# Nanobody substitutions against a Serratia DUF2732 family protein

Target, a DUF2732 family protein from Serratia: MNTQIIGIDKGNESEHDRVIVLLNTARLDERKNQAEVAAARLVRLASHIAQNGLNAIEAVELLRQEAEAIEHKAQELH

Starting nanobody, numbered sequentially along the chain: EVQLVESGGRLVRTGGSLRLSCAASGFISSIIQMGWFRQAPGKEREVVAAISVILDIIWHADFVKGRFTISRDNAKNTVYLQMNSLKPEDTAVYYCAARAYIGGRHAYYYWGQGTQVTVSS

Predicted complex (target, then binder):
């Protein structure tokens, strides 16, 4: 991520600092959202394992295939 | 054993729309992902779109993004492919596929028989 805004002149150091703070705040908000999504996904997987009585082999396969689905979705966002 | 039956393929004109259906039966509680693949004459089978039924994650191949949408009826064991703005290059046999729990290192896709989509100019 480019943390500097191209075109800010030297006379606007206060405005440059404000932009850096806004960018860092947006980063922290996104990191929180990603953590909440990850936690929710883990809960869904755990619930599926428990509700369907999956053994360890089945649970490993589920986790591997669902990680692949997550990775495919992430690649779409690029 | 999981069984998949596609329906809805037919001849449509360029720019037209079509909705494919895939009904799953058999040991459906083991299904964790479903998707659509296609194979045009002389080409390799390629993924079109897929859905994780566990996480409700949907992804689409770049070549259909914005035109095709995969969806699932949660109350039914059925996935759909809504196909809009069809082009002649979309002409192919469309296959429904599912991933389920399997022993060993490799996931198998269960496959339907395919449904022909033909897009005329």
């Amino acid at each position: 991520m480019n943390t500097q805004i191209i075109g800010i002149d030297k006379g606007n150091e206060s405005e440059h600092d404000r932009v850096i703070v806004l960018l860092n705040t947006a980063r922290l908000d996104e990191r929180k959202n990603q953590a909440e999504v990850a936690a929710a996904r883990l809960v869904r997987l755990a619930s599926h394992i428990a509700q369907n009585g999956l053994n360890a082999i089945e649970a490993v396969e589920l986790l591997r295939q669902e990680a692949e689905a997550i990775e495919h979705k992430a690649q779409e966002l690029h | 054993e999981v069984q998949l039956v596609e329906s809805g393929g037919r001849l449509v004109r360029t720019g037209g729309s079509l909705r494919l259906s895939c009904a799953a039966s058999g040991f459906i509680s083991s299904i964790i992902q479903m998707g659509w693949f296609r194979q045009a004459p002389g080409k390799e089978r390629e993924v079109v779109a897929a859905i994780s039924v566990i996480l409700d994650i949907i992804w689409h191949a770049d070549f259909v993004k914005g035109r095709f949408t995969i969806s699932r009826d949660n109350a039914k064991n059925t996935v759909y492919l809504q196909m809009n703005s069809l082009k002649p290059e979309d002409t192919a046999v469309y296959y429904c596929a599912a991933r389920a729990y399997i022993g060993g290192r490799h996931a198998y896709y269960y496959w339907g028989q395919g449904t022909q989509v033909t897009v005329s100019s």

All structures and binding effects here are computed predictions, with no experimental measurement behind them.

## L55W + W59Y

The L55W + W59Y mutant is a much poorer predicted binder than the starting design, which remains the incumbent. In the binder's CDR2, Leu55 rests against target Arg41, Leu45, Glu66 and Ile70, while Trp59 covers target Ala69 and His72. The mutant cannot be placed reliably, and neither substitution can be blamed alone.

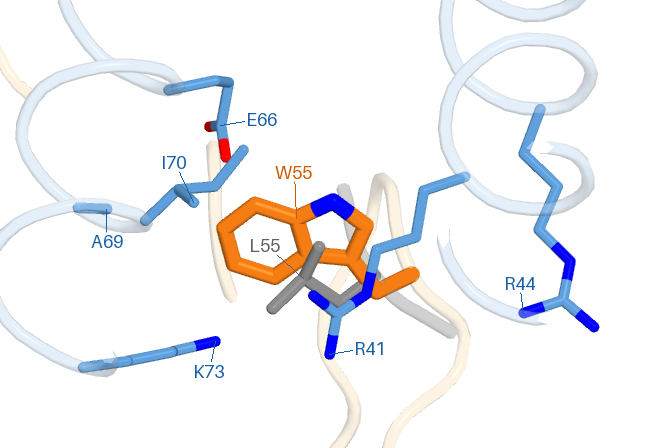
L55W near target Arg41, Glu66 and Ile70, with the old binder overlaid on the new pose (old side chain gray, new orange, target residues blue). Here and below, any dashes link polar atoms that lie close in one sampled model; the description keeps to bonds found in a majority of the models.

## I54L + D56T

The calculation strongly disfavors I54L + D56T. In the incumbent's CDR2, Ile54 lies against target His48 and Glu66, and Asp56 forms a salt bridge with target Arg44. Threonine cannot supply that charge and leucine branches differently. Either could matter, but the mutant's binding geometry is uncertain.

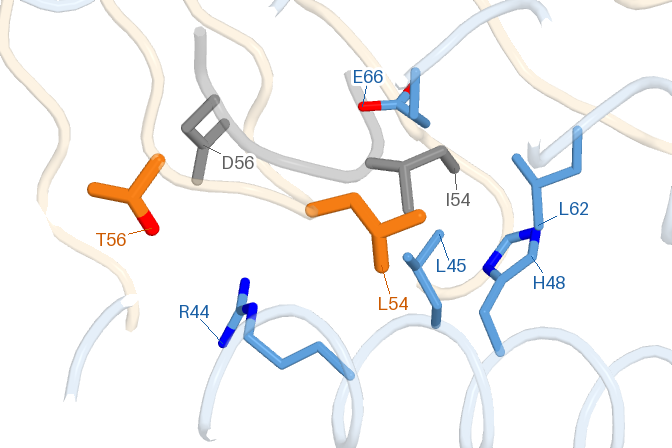
I54L + D56T beside target Arg44, His48 and Glu66.

## S29G + R99E

S29G + R99E sharply reduces predicted binding. Binder Ser29, in CDR1, only grazes target His48 and Asn52, whereas CDR3 Arg99 contacts target Gln65 and pairs with target Glu68. No dependable pose emerges, so repulsion between the new glutamate and this acidic patch is only a plausible explanation.

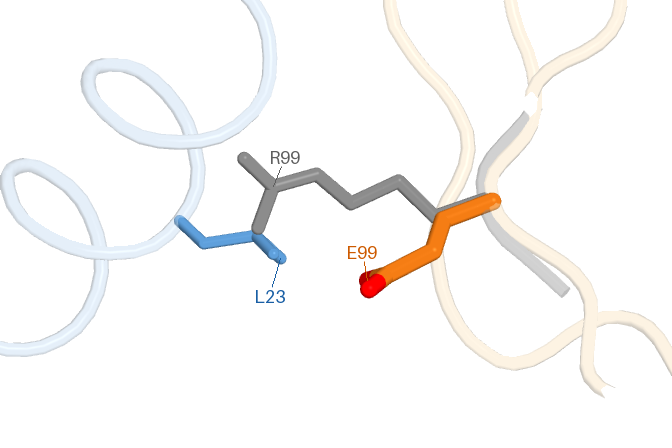
R99E with target Leu23, the old binder overlaid on the new pose.

## W59K

W59K is a poorer predicted binder. Lysine replaces the binder's broad aromatic ring over target Ala69 and His72 with a flexible, charged chain. Lost packing is a likely cause, although the mutant's position on the target is unresolved.

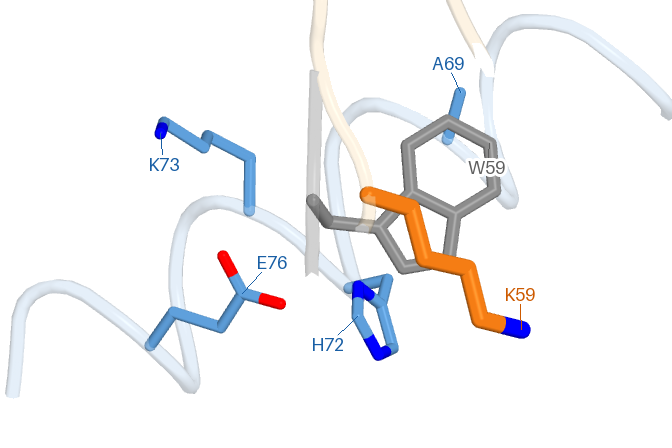
W59K near target Ala69, His72 and Lys73.

## H106A

H106A improves predicted binding and becomes the incumbent. His106, in the binder's CDR3, has no consistent target partner, while alanine sits against target Glu61, perhaps because a small side chain lets the loop approach. Binder Arg99 also trades its salt bridge with target Glu68 for a hydrogen bond to target Gln65, so that bridge appears dispensable.

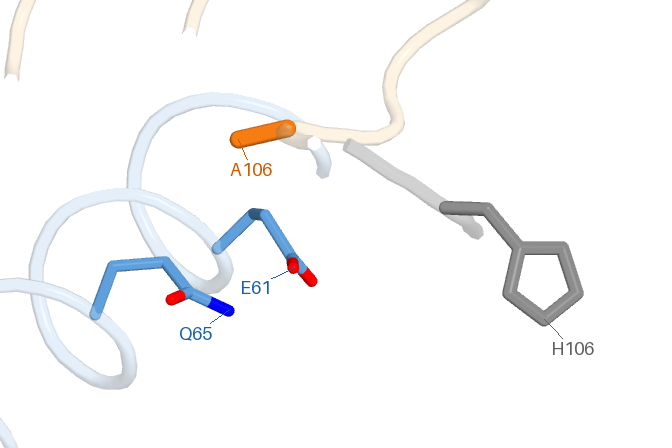
H106A with target Glu61 and Gln65, the old binder overlaid on the new pose.

## S52L

S52L is heavily disfavored by the calculation. The incumbent's Ser52, in CDR2, hydrogen-bonds to target Glu66. Leucine has no hydroxyl and needs more room, which may be why the mutant finds no convincing pose.

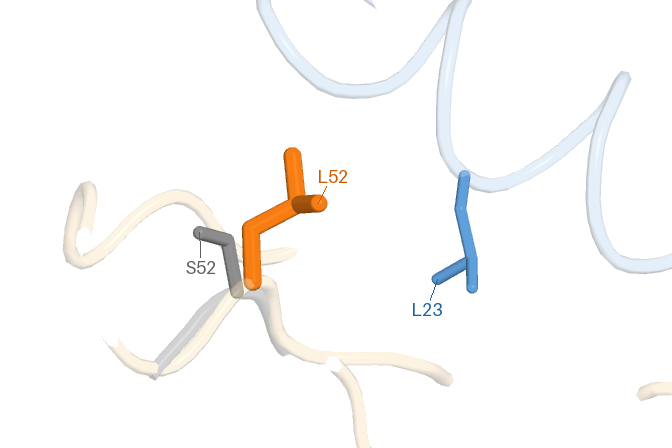
S52L with target Leu23, the old binder overlaid on the new pose.

## Q33E + Y109R

Predicted binding is reduced with Q33E + Y109R. Binder Gln33, in CDR1, hydrogen-bonds to target Glu66 and the backbone of target Gln65, while CDR3 Tyr109 makes no lasting contact. Glutamate loses the amide donor and would put like charges together. That makes Q33E the likelier cause, but it is not tested alone and the mutant's placement is unreliable.

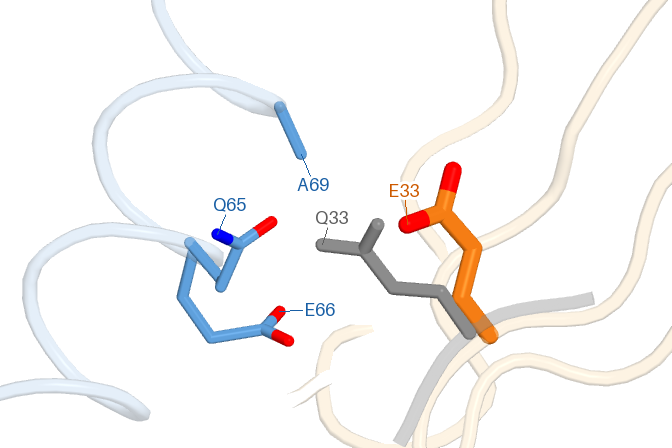
Q33E beside target Gln65, Glu66 and Ala69.

## I58A + R99K

I58A + R99K is a better predicted binder, and both substitutions join H106A in the incumbent. Binder position 58, in CDR2, only skims target Lys73 and Glu76 before and after, and Lys99 keeps arginine's hydrogen bond and packing with target Gln65.

The differences lie elsewhere. The binder's framework residues His60 and Lys65 gain packing against target Glu76, and its Ala106 backbone bonds to target Glu61, while its Ile54 loses contact with target Glu66. A small shift in seating may explain the gain, which belongs to the pair.

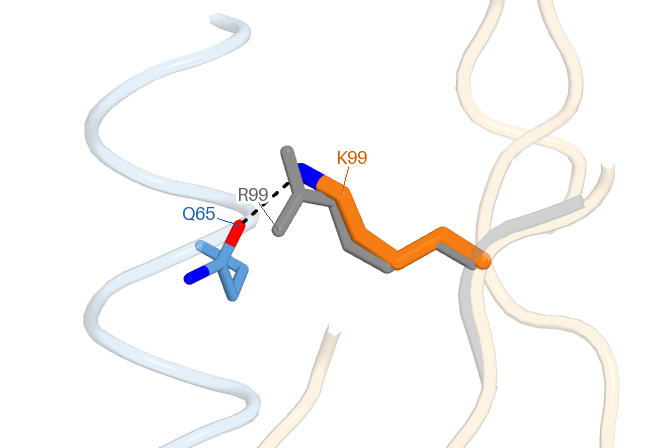
R99K beside target Gln65.

## L55Y

L55Y greatly reduces predicted binding. The incumbent's Leu55 nestles among target Arg41, Arg44, Leu45, Glu66 and Ile70. Tyrosine is longer and more rigid and probably fits these helical residues poorly, though there is no trustworthy pose to confirm it.

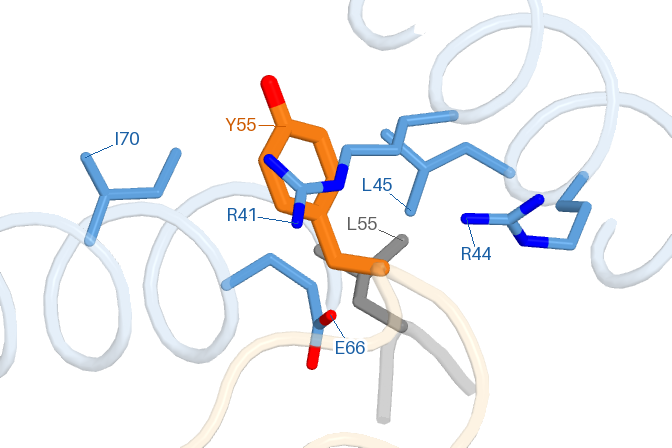
L55Y among target Arg41, Arg44, Leu45, Glu66 and Ile70.

## S52G

S52G is a far poorer predicted binder. Target Glu66 loses its hydrogen bonds from both binder Ser52 and binder Gln33. The binder's Ile32 and Ile54 also lose packing with target Leu62 and Arg44, respectively, although its Ile57 gains contact with target Ala69. Taken with S52L, this suggests that the hydroxyl matters and small size is not enough.

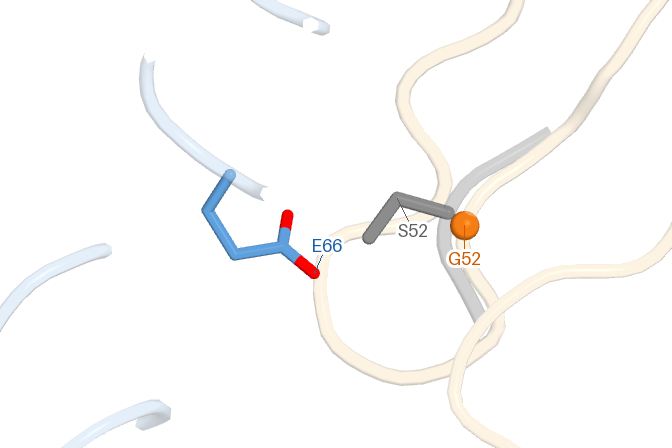
S52G beside target Glu66.

## S52F + Y101N

The calculation strongly disfavors S52F + Y101N. Phenylalanine removes the binder hydroxyl that serves target Glu66, and asparagine replaces a CDR3 ring lying against target Leu54, Glu58, Glu61 and Leu62. The other Ser52 mutants suggest S52F could suffice for the loss, but the complex is too uncertain to judge Y101N.

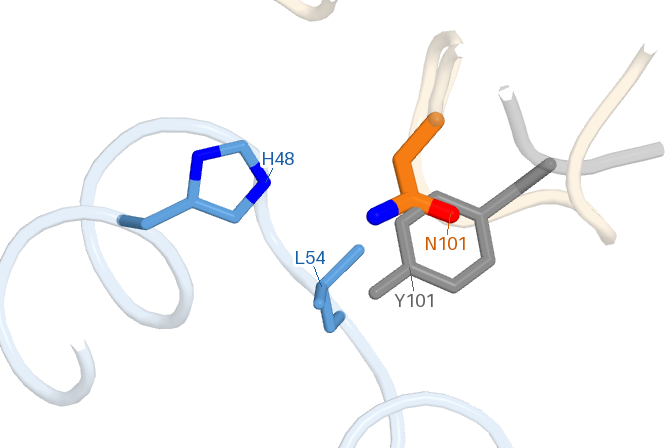
Y101N with target His48 and Leu54, the old binder overlaid on the new pose.

## I57Q

With I57Q, predicted binding is much reduced. Binder Ile57, in CDR2, contacts target Arg41, Ile70 and Lys73. Glutamine hydrogen-bonds to that arginine and still meets the lysine, but leaves target Ile70, and binder Leu55 loses contact with target Arg44. The new polar bond apparently cannot repay the lost hydrophobic packing.

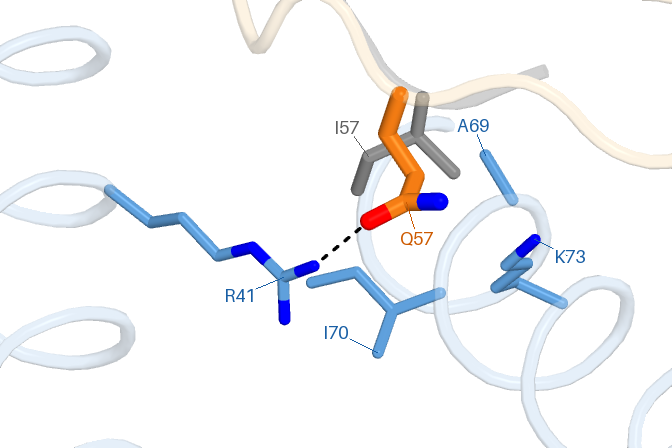
I57Q among target Arg41, Ile70 and Lys73.

## Y101L + A106G

Y101L + A106G leaves predicted binding essentially unchanged, and the incumbent stays. Binder Leu101 retains packing with target Glu61 and Leu62, but gives up target Leu54 and Glu58 and tyrosine's hydrogen bonds to the target backbone. Binder Gly106 merely brushes target Glu61, losing alanine's packing and backbone bond. New contacts from binder Ile54 to target Glu66 and binder Ala107 to target Gln65 may compensate.

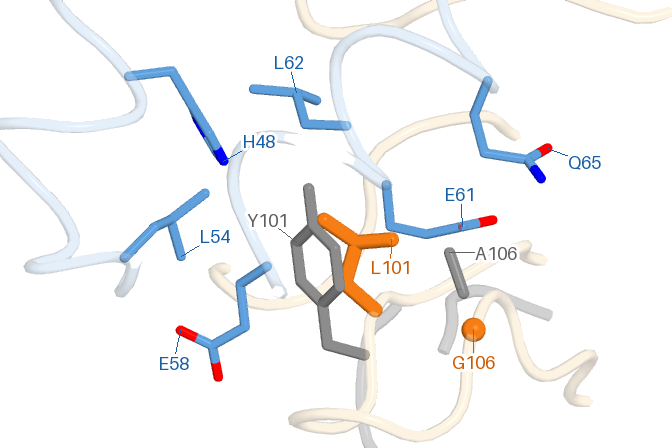
Y101L + A106G near target Glu58, Glu61, Leu62 and Gln65.

## D56E

D56E is disfavored by the calculation. The binder keeps its charge but loses the salt bridge to target Arg44, as well as the Ala106 backbone bond to target Glu61. The extra methylene probably carries the carboxylate out of position.

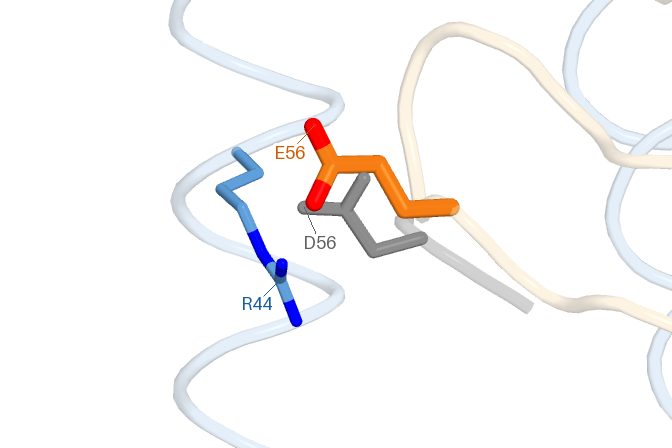
D56E beside target Arg44.

## S29N + Y101L

S29N + Y101L is favored by the calculation, and both substitutions enter the incumbent. Binder Asn29, like serine, only grazes target His48 and Asn52. Binder Leu101 again confines its packing to target Glu61 and Leu62, and binder Ala106 loses its backbone bond to Glu61. These contacts do not explain the gain, and neither substitution is tested alone.

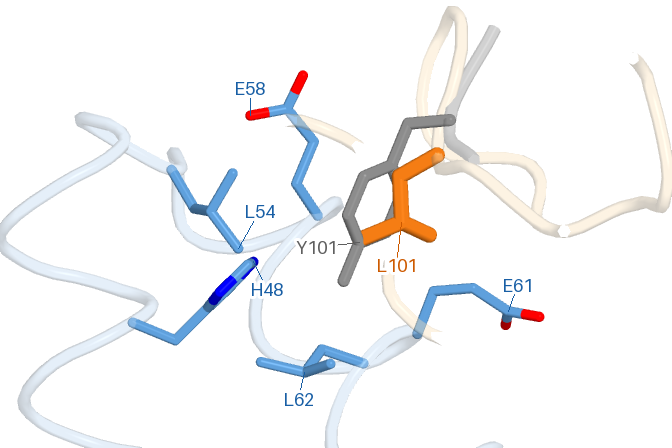
Y101L near target Glu58, Glu61 and Leu62.

## L55W

L55W alone makes a much poorer predicted binder. Binder Trp55 keeps most of leucine's packing partners, hydrogen-bonds to target Glu66 and bonds through its backbone to target Arg41 and Arg44. The binder's Asn29 backbone also reaches target Asn52. However, binder Lys65 and Ala106 lose packing with target Glu76 and Glu61, respectively. The bulky ring may be accommodated only by unseating other parts of the interface.

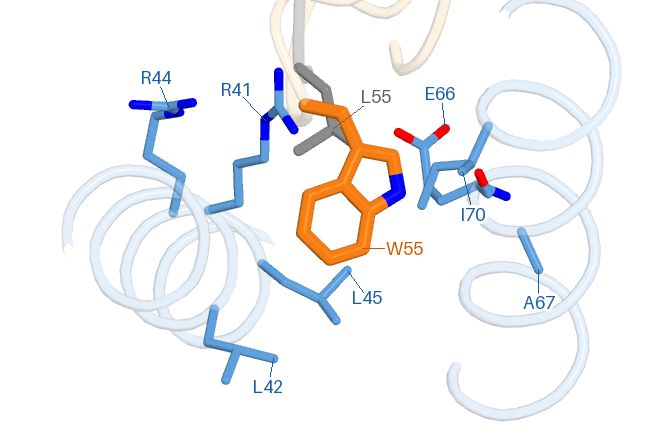
L55W among target Arg41, Arg44, Leu45, Glu66 and Ile70.

## S29N + I58A + R99K + Y101L + H106A

The best design overall carries these substitutions together. It is a far better predicted binder than the start, with moderate confidence in its modelled interface.

Final sequence: EVQLVESGGRLVRTGGSLRLSCAASGFINSIIQMGWFRQAPGKEREVVAAISVILDIAWHADFVKGRFTISRDNAKNTVYLQMNSLKPEDTAVYYCAAKALIGGRAAYYYWGQGTQVTVSS

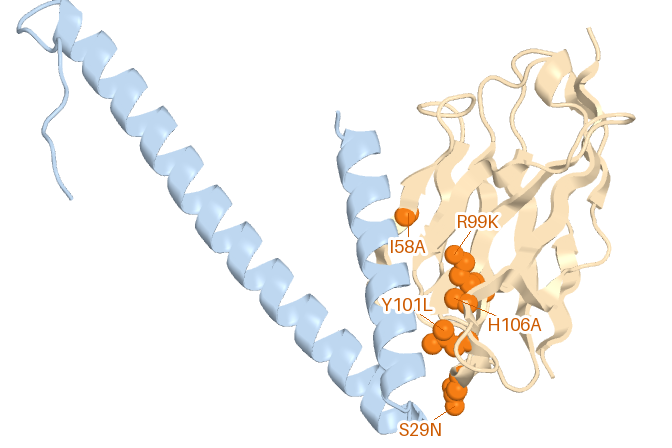
The final complex, with the target pale blue, the binder pale orange and side chains that differ from the start as orange spheres.

## What the predictions favor

The predictions favor a closely fitted CDR2 against the target's helices. Binder Ile54, Leu55 and Ile57 supply aliphatic packing across target Arg41, Arg44, Leu45, His48 and Ile70, and binder Trp59 lays an aromatic face over target Ala69 and His72. Target Glu66 is best served by neutral hydrogen-bond donors, binder Ser52 and Gln33. Aspartate is preferred at binder position 56, although its salt bridge is not a steady feature of the final model.

Around this core, binder Ile32 covers target Leu62 and Gln65, and the binder's framework His60 and Lys65 hold target Glu76. In CDR3, alanine is favored over histidine at 106. Binder Lys99, a donor to target Gln65, and Leu101, against target Glu61 and Leu62, are supported only as members of paired substitutions.

The calculations argue against aromatic bulk at binder position 55, replacing Ser52, lengthening Asp56, glutamine at 57 and lysine at 59. More tentatively, they discourage acidic side chains at binder positions 33 and 99, which face the target's glutamates.